# Antibody recognition of methylated-DNA--[protein]-cysteine S-methyltransferase

Target, methylated-DNA--[protein]-cysteine S-methyltransferase: MLELKGTSFQKKVWDAIMNIPKGQVRTYKEIAVSIGHPNAYRAVASACKHNPYPIDIPCHRVVPIAGGLGNYLGVMNCERKKRLLEAEGVDVTLFKCLD

Starting antibody Fv, numbered sequentially along its heavy (HC) and light (LC) chains: VH: QVQLVQSGAEVKKPGASVKVSCKASGYTFTSYGISWVRQAPGQGLEWMGVIYPSGSTNYAQKLQGRVTMTTDTSTSTAYMELRSLRSDDTAVYYCARNDLELLDVWGQGTTVTVSS VL: DIQMTQSPSSLSASVGDRVTITCRASEDIDNALSWYQQKPGKAPKLLIYAANRLYTGVPSRFSGSGSGTDFTLTISSLQPEDFATYYCQQTDSGYTFGQGTKLEIK

In silico complex, binder last:
């Protein structure tokens, strides 16, 4: 089992991300709402940056509301995030790589 | 349970094409990609490309222009076609299921021999 | 394409030995590195993903480490069933394999 070390807020974010079904995405705002902190979308993005178990905690499924793919693990690595989403059947043509 | 079963061995002449099939069972076919990996006799593994559930493909640069990967979702089958065969295309060809970036389930391999 | 270089190309070891195999990427691939085991006449099997995560059902004597460009697979106490060829694979941009490391039992 994954041992999660982080703040109470971070653990709520990571738990919410683990509940995103395969092949679906959520926005940072949607995650913030789901954990009871509807205005904390920047803090959700920071929690994604500090994801202790990439792949197992599928932060690639969280995207900006503006329709791009956003960062992956705190850096712009659009191609890997795109490939992870493609591997799950997400239509990545609906998203743009933003610099 | 989860299983990939490939078509049988092929013997081809240089210049011909080969199409290998890979039939999936025991899982939701449209939820995973299929990669193709080949291995020449006595050599290492060479990733050839992937086809994703959307039908989108990504091919190894070396094979771009000679390879086509397709799927038939009604039969849960993936296909890899390699054209303009050369003797150095002689290899065992594997299909493998992509779970994200992991190749977690592999077919048994299909031997393709290209000889004059 | 990202090139993956394994070292050594082959090695011999005895049951009970600690074995280390290395893999170097031509550019930074973060943790996008997997390890596979292949026995003669068989398809490869996934051992390690995301550089250091043990795939389900893989014995705990296998471990992975590294990030960026330098990665290591370790077998802590070699068993007879571990003789095989081991491949690393980068998954950052495409899915490039290393050339393999053949592990032979003395």
């Amino acid at each position: 089992m994954l041992e999660l070390k982080g703040t109470s807020f971070q653990k709520k974010v990571w738990d919410a991300i683990m509940n995103i079904p395969k092949g679906q995405v959520r926005t940072y705002k949607e995650i913030a709402v789901s954990i009871g902190h509807p205005n904390a979308y920047r803090a959700v993005a920071s929690a994604c940056k500090h994801n202790p178990y990439p792949i197992d905690i599928p932060c690639h499924r969280v995207v900006p509301i503006a329709g791009g793919l956003g960062n992956y693990l705190g850096v712009m690595n659009c191609e890997r995030k795109k490939r992870l989403l493609e591997a799950e059947g997400v239509d990545v043509t609906l998203f743009k790589c933003l610099d | 349970q989860v299983q990939l079963v490939q078509s049988g061995a092929e013997v081809k002449k240089p210049g011909a094409s080969v199409k290998v099939s890979c039939k999936a069972s025991g899982y939701t076919f449209t939820s995973y990609g299929i990669s193709w990996v080949r291995q020449a006799p006595g050599q290492g593994l060479e990733w050839m490309g992937v086809i994703y559930p959307s039908g989108s493909t990504n091919y190894a640069q070396k094979l771009q222009g000679r390879v086509t990967m397709t799927t038939d979702t009604s039969t849960s089958t993936a296909y890899m076609e390699l054209r303009s065969l050369r003797s150095d295309d002689t290899a065992v060809y594997y299909c493998a299921r992509n779970d994200l970036e992991l190749l977690d389930v592999w077919g048994q391999g299909t031997t393709v021999t290209v000889s004059s | 394409d990202i090139q993956m270089t394994q070292s050594p190309s082959s090695l011999s070891a005895s049951v009970g030995d600690r074995v280390t195999i290395t893999c170097r990427a031509s550019e930074d691939i973060d943790n996008a590195l997997s390890w596979y085991q292949q026995k003669p006449g068989k398809a490869p099997k996934l051992l390690i993903y995301a550089a250091n995560r043990l795939y389900t059902g893989v014995p705990s004597r296998f471990s992975g480490s590294g990030s960026g460009t330098d990665f290591t697979l370790t077998i802590s106490s070699l068993q007879p069933e571990d003789f095989a060829t081991y491949y690393c694979q980068q998954t950052d941009s495409g899915y490039t394999f290393g050339q393999g490391t053949k592990l032979e039992i003395k």

Every structure and effect on binding described here is predicted by computation, not measured.

1. The first variant combines HC S31N, HC N58Y and LC T91V. The original residues only graze the target: HC S31 at K22, A87 and E88, HC N58 at R83, and LC T91 at R80. Computed binding goes up, and the variant becomes the template, or running best. HC Y58 hydrogen-bonds to target K82 and E86 and packs against R83 and E86, while the other new residues remain peripheral. Tyrosine's longer reach is a plausible contributor, although its effect is not isolated.

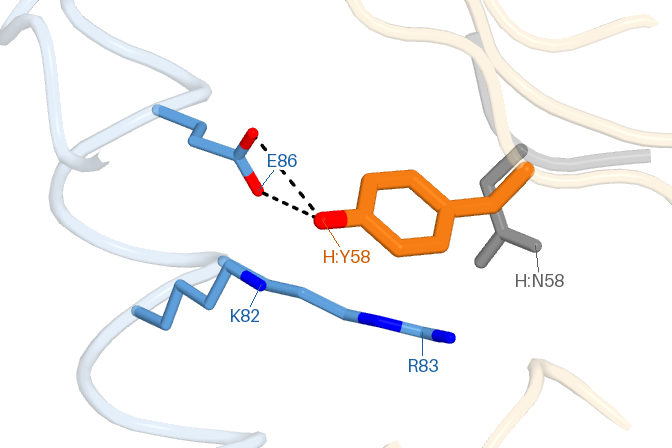
HC N58Y beside target K82, R83 and E86, with the old side chain gray, the new one orange and target residues blue. Dashes in these pictures mark polar contacts in a single prediction; the text follows the consensus of the predictions, so the two can differ.

2. HC E101F replaces a glutamate that forms a salt bridge with target R80 and packs against I55 and L84. It accompanies LC D30L, whose aspartate brushes target L73 and R80. Computed binding goes down sharply, and no reliable complex is predicted. Removing negative charge around the arginine probably costs more than hydrophobic side chains can repay.

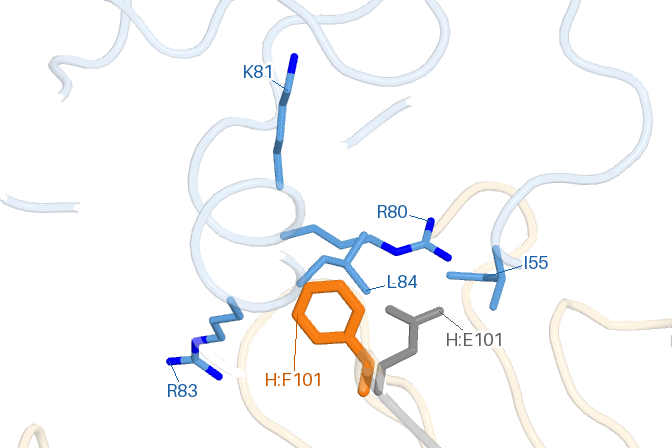
HC E101F, overlaid on the template's pose, with target I55, R80 and L84.

3. HC Y58R is paired with LC Y49E. The HC tyrosine contacts target K82, R83 and E86; the LC framework tyrosine rests on I55 and D56 and hydrogen-bonds to the latter. The result is a large drop in computed binding, with the pose left uncertain. Like charges may be responsible, since glutamate would face target D56 and arginine would approach K82 and R83.

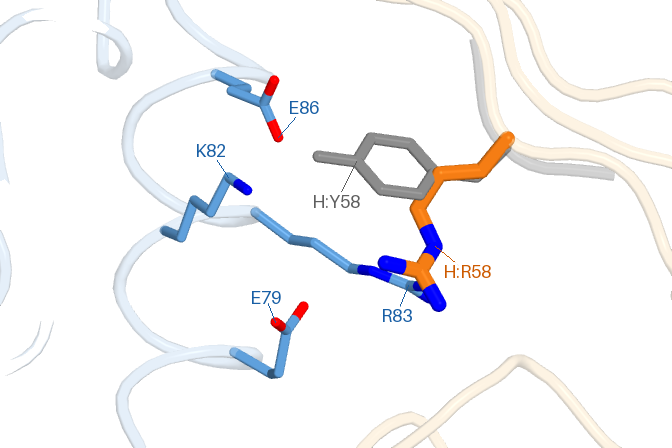
HC Y58R, overlaid on the template's pose, with target K82, R83 and E86.

4. HC G33T and LC R53Y come next. HC G33 makes a backbone hydrogen bond with target A87. LC R53 forms a salt bridge with target D56, packs on Y53 and P54, and hydrogen-bonds to the P54 backbone. Computed binding goes down. The threonine now packs on target A87, and the tyrosine lies against P52 and P54, bonding to the N51 backbone. These contacts may be a poor exchange for the salt bridge.

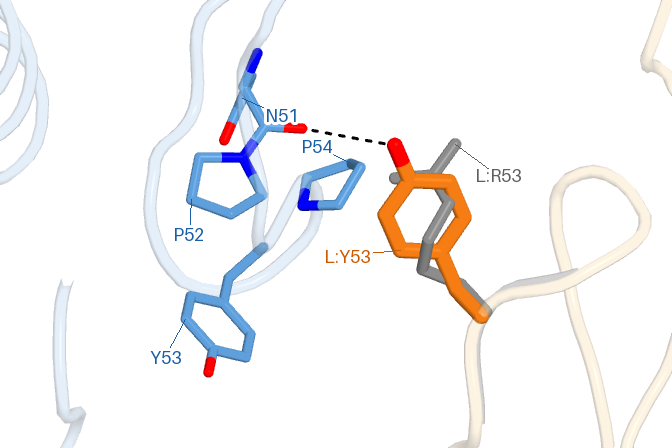
LC R53Y with target N51, P52, Y53 and P54, the template overlaid on the variant's pose.

5. HC N31S restores serine where asparagine skims target K22, A87 and E88, while HC Y58D replaces the ring lying against R83 and E86. Computed binding is essentially unchanged, and the template stays. The serine gains a backbone hydrogen bond with target K22, but the aspartate finds no lasting partner. LC V91, LC D92 and LC Y95 pick up contacts with target R83, which may compensate for the missing ring.

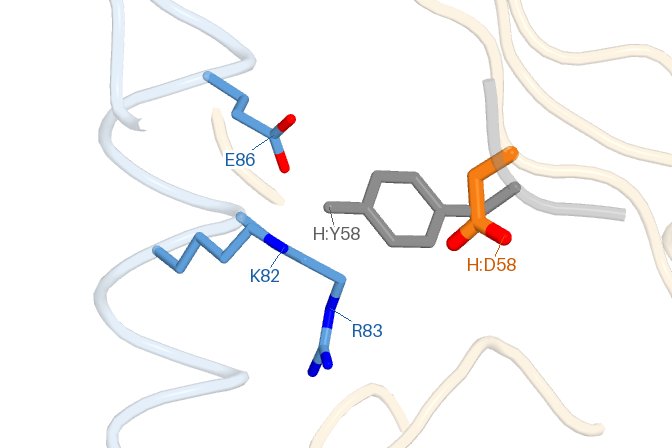
HC Y58D near target K82, R83 and E86.

6. HC N31S now appears with LC S93K; the outgoing residues lightly touch target K22, A87 and E88, and target R83, respectively. Computed binding goes up, giving a new template. HC S31 again makes its backbone bond with target K22, and LC K93 just reaches E79, where opposite charges may help. Yet HC D99 loses its salt bridge to target K22 and HC Y32 its packing there, so the contacts explain the gain only partly.

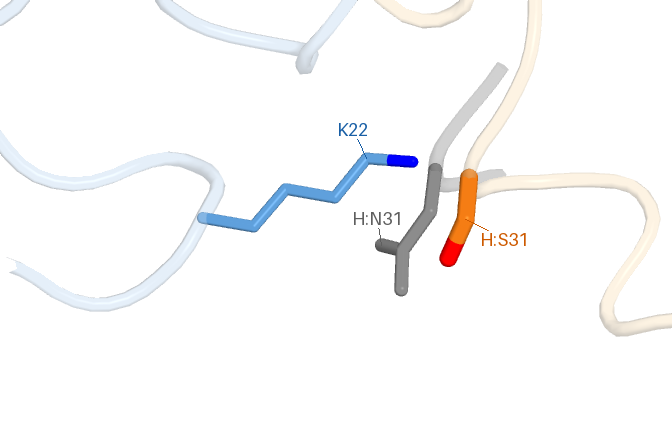
HC N31S next to target K22.

7. HC S31A, HC Y58S and LC R53F alter the residues that engage, respectively, target K22, the R83/E86 pair and the Y53–D56 loop. Down goes computed binding, by a wide margin. The alanine makes only glancing contact, the serine nothing persistent, and the phenylalanine keeps just the packing on target P54. LC Y49 also loses its hydrogen bond to target D56. Since variant 5 tolerates losing HC Y58, leaving that aspartate without its polar partners is the likelier cause.

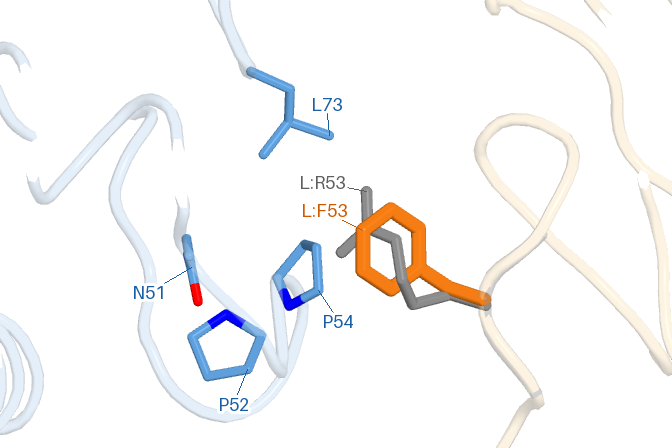
LC R53F with target N51, P52, P54 and L73, the template overlaid on the variant's pose.

8. HC P53N and HC S54Q change neighbors in CDR-H2. The proline sits on target A87 and G89, and the serine grazes E86, G89 and V90. This pair sends computed binding down. The glutamine hydrogen-bonds to the target G89 backbone and packs on G89 and D91, but the asparagine makes no stable contact. Proline's compact, rigid ring probably suits this surface of small residues better.

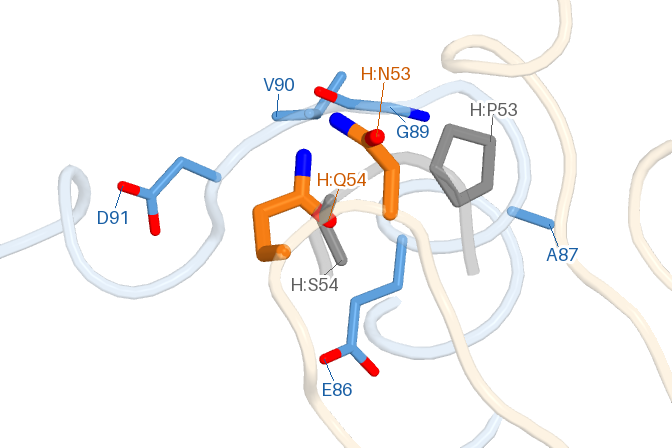
HC P53N and HC S54Q with target E86, A87, G89, V90 and D91.

9. HC Y32F removes the hydroxyl from a ring loosely touching target K22 and A87. HC L100Q replaces a leucine packed against target H60, L84 and E88. Computed binding goes far down, and the antibody has no dependable placement. A polar amide is probably ill suited to the leucine's close packing site, though the lost hydroxyl may also matter.

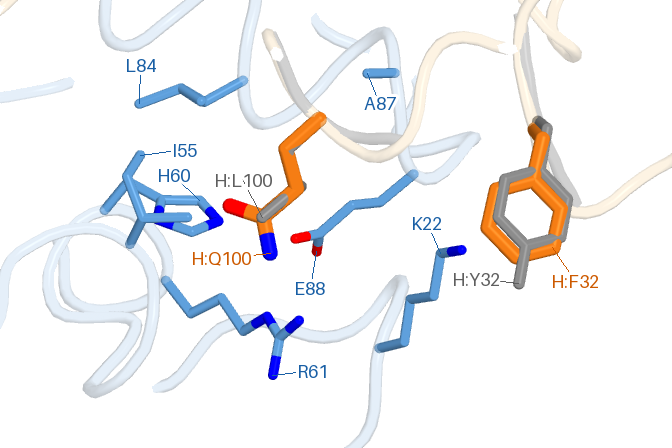
HC L100Q and HC Y32F with target K22, H60, L84, A87 and E88.

10. HC Y32H, LC D30Y and LC G94W affect light contacts with target K22/A87, L73/R80 and E79/R83, respectively. A steep fall in computed binding follows. Each new residue finds a target partner: histidine hydrogen-bonds to K22, tyrosine packs on V75 and tryptophan on R83. However, HC P53 leaves target A87 and G89, and HC Y52 leaves R83. The added LC bulk may shift the antibody, and an acid near target R80 is also gone.

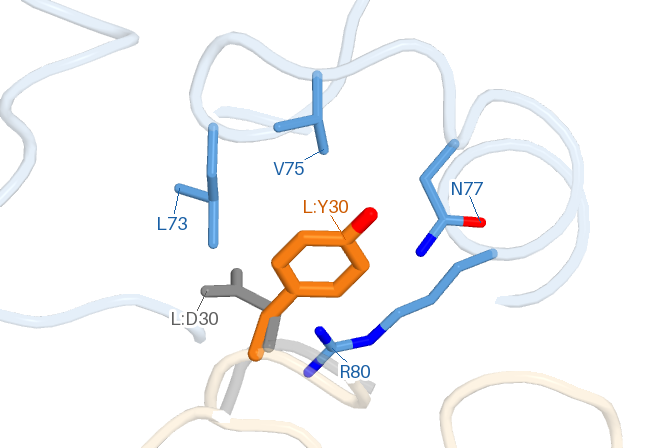
LC D30Y with target L73, V75, N77 and R80.

11. HC S31N replaces the serine whose contact is a backbone bond with target K22, and HC N98L replaces an asparagine with no regular target contact. Computed binding goes up, and this variant takes over as template. HC L98 packs on target A87. HC N31 makes only slight contact, but the salt bridge from HC D99 to target K22 returns. HC S56 and HC Y58 lose their hydrogen bonds to target E86. Covering the alanine's methyl group with leucine plausibly helps, though the mutations are not separated.

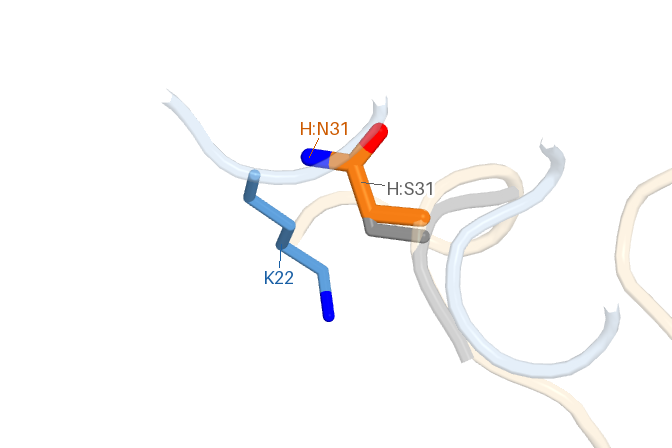
HC S31N next to target K22.

12. HC Y52S shortens a side chain packed on target E86 and A87, while HC L100Y enlarges one packed on H60 and E88. Computed binding goes down heavily, with no convincing pose. Tyrosine may be too large for the leucine's site, and serine too small to cover the target helix.

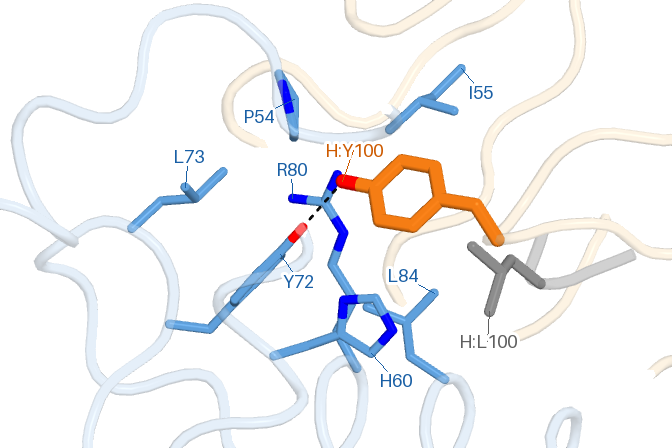
HC L100Y with target I55, H60, R80 and L84.

13. HC Y32N and LC A32Y replace residues that pack on target K22 and R80, respectively. The variant takes computed binding a long way down. The asparagine scarcely reaches target K22 and A87. The new tyrosine packs on target L73 and R80, but LC N31 loses its hydrogen bond to R80, and LC R53 its bond to the P54 backbone. The larger ring may push these polar partners apart.

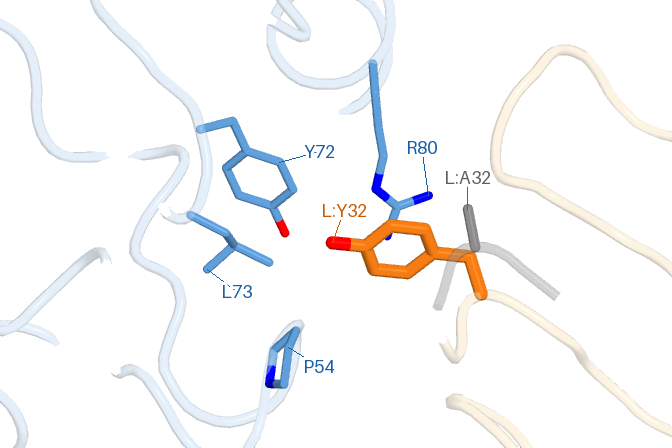
LC A32Y with target P54, Y72, L73 and R80.

14. HC Y52R, HC L100A and LC R53V replace the residues contacting target E86/A87, H60/E88 and the Y53–D56 loop, respectively. Computed binding goes down greatly, and the predicted arrangement is unreliable. Alanine would leave the leucine's space underfilled, and valine cannot pair with target D56. An arginine near target E86 apparently does not compensate.

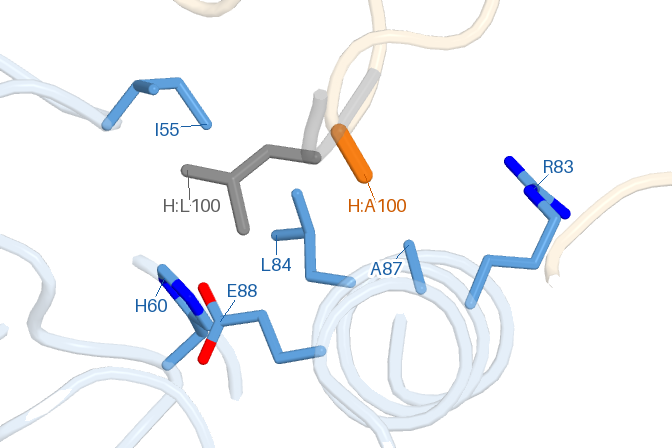
HC L100A with target I55, H60, L84, A87 and E88.

15. HC D99Y removes the aspartate paired with target K22, and LC D92N neutralizes one at the fringe of target E79 and R80. Computed binding moves down. The asparagine hydrogen-bonds to target N77, the tyrosine has no settled contact, and LC R53 loses its bond to the target P54 backbone. Reduced charge complementarity is a possible cause, although variant 6 improves without the K22 salt bridge.

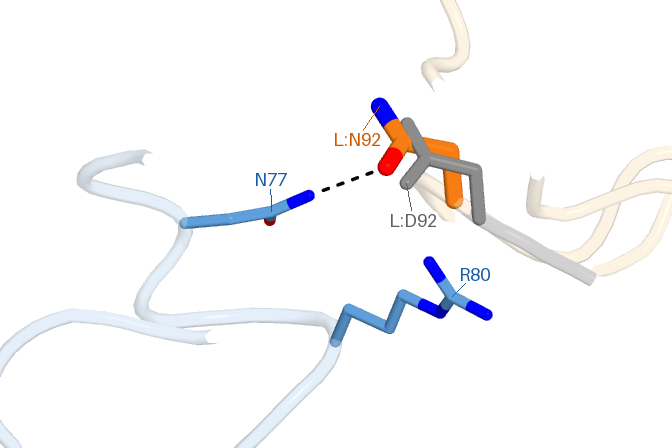
LC D92N with target N77 and R80.

16. HC Y32H, HC P53G and HC L98N replace side chains packed on target K22, A87/G89 and A87, respectively. Computed binding goes down markedly, and no trustworthy pose emerges. Losing both proline and leucine probably uncovers target A87, while glycine may loosen CDR-H2.

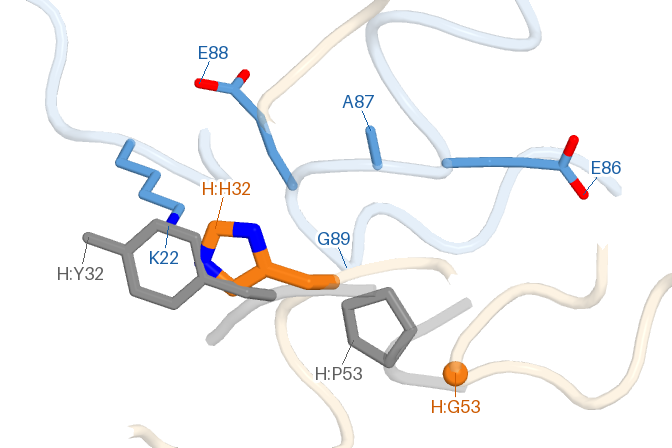
HC P53G and HC Y32H with target K22, E86, A87, E88 and G89.

The best design overall is variant 11, with a confidently predicted interface and computed binding far above the starting level. It carries HC S31N, HC N58Y, HC N98L, LC T91V and LC S93K.

Final sequence: VH: QVQLVQSGAEVKKPGASVKVSCKASGYTFTNYGISWVRQAPGQGLEWMGVIYPSGSTYYAQKLQGRVTMTTDTSTSTAYMELRSLRSDDTAVYYCARLDLELLDVWGQGTTVTVSS VL: DIQMTQSPSSLSASVGDRVTITCRASEDIDNALSWYQQKPGKAPKLLIYAANRLYTGVPSRFSGSGSGTDFTLTISSLQPEDFATYYCQQVDKGYTFGQGTKLEIK

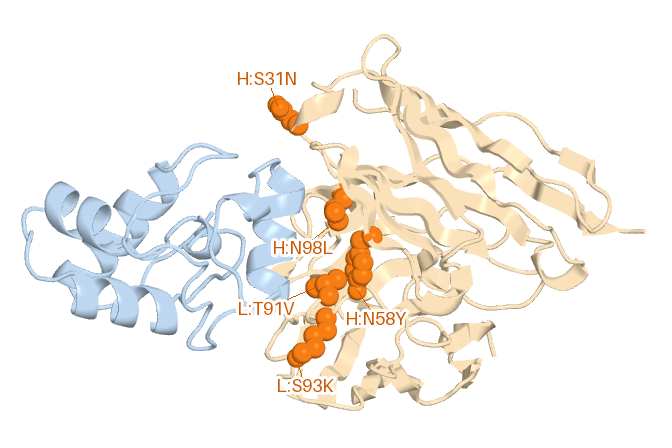
The final complex, with the target pale blue, the antibody pale orange and side chains that differ from the start as orange spheres.

Because the mutations always come in groups, individual preferences remain inferences. The predictions favor nonpolar cover around target A87 and G89, supplied by HC Y52, HC P53 and HC L98, and a medium-sized aliphatic residue, HC L100, against target H60 and E88. Every variant with a smaller, larger or polar replacement for that leucine loses a reliable pose.

Around this packing, the predictions favor complementary charges and hydrogen bonds. Target R80 is best met by the acids HC E101 and LC D30, with polar LC N31 and small LC A32 alongside. Target D56 suits LC R53 and LC Y49, and target K22 suits the HC Y32 ring and, less certainly, HC D99. HC Y58 on target R83 and LC K93 on target E79 accompany gains, but the tyrosine appears replaceable, and HC 31 accepts serine or asparagine. The changes to avoid are an acid facing target D56, bulky residues crowding R80, and trading established charge pairs or A87 packing for new contacts at the rim.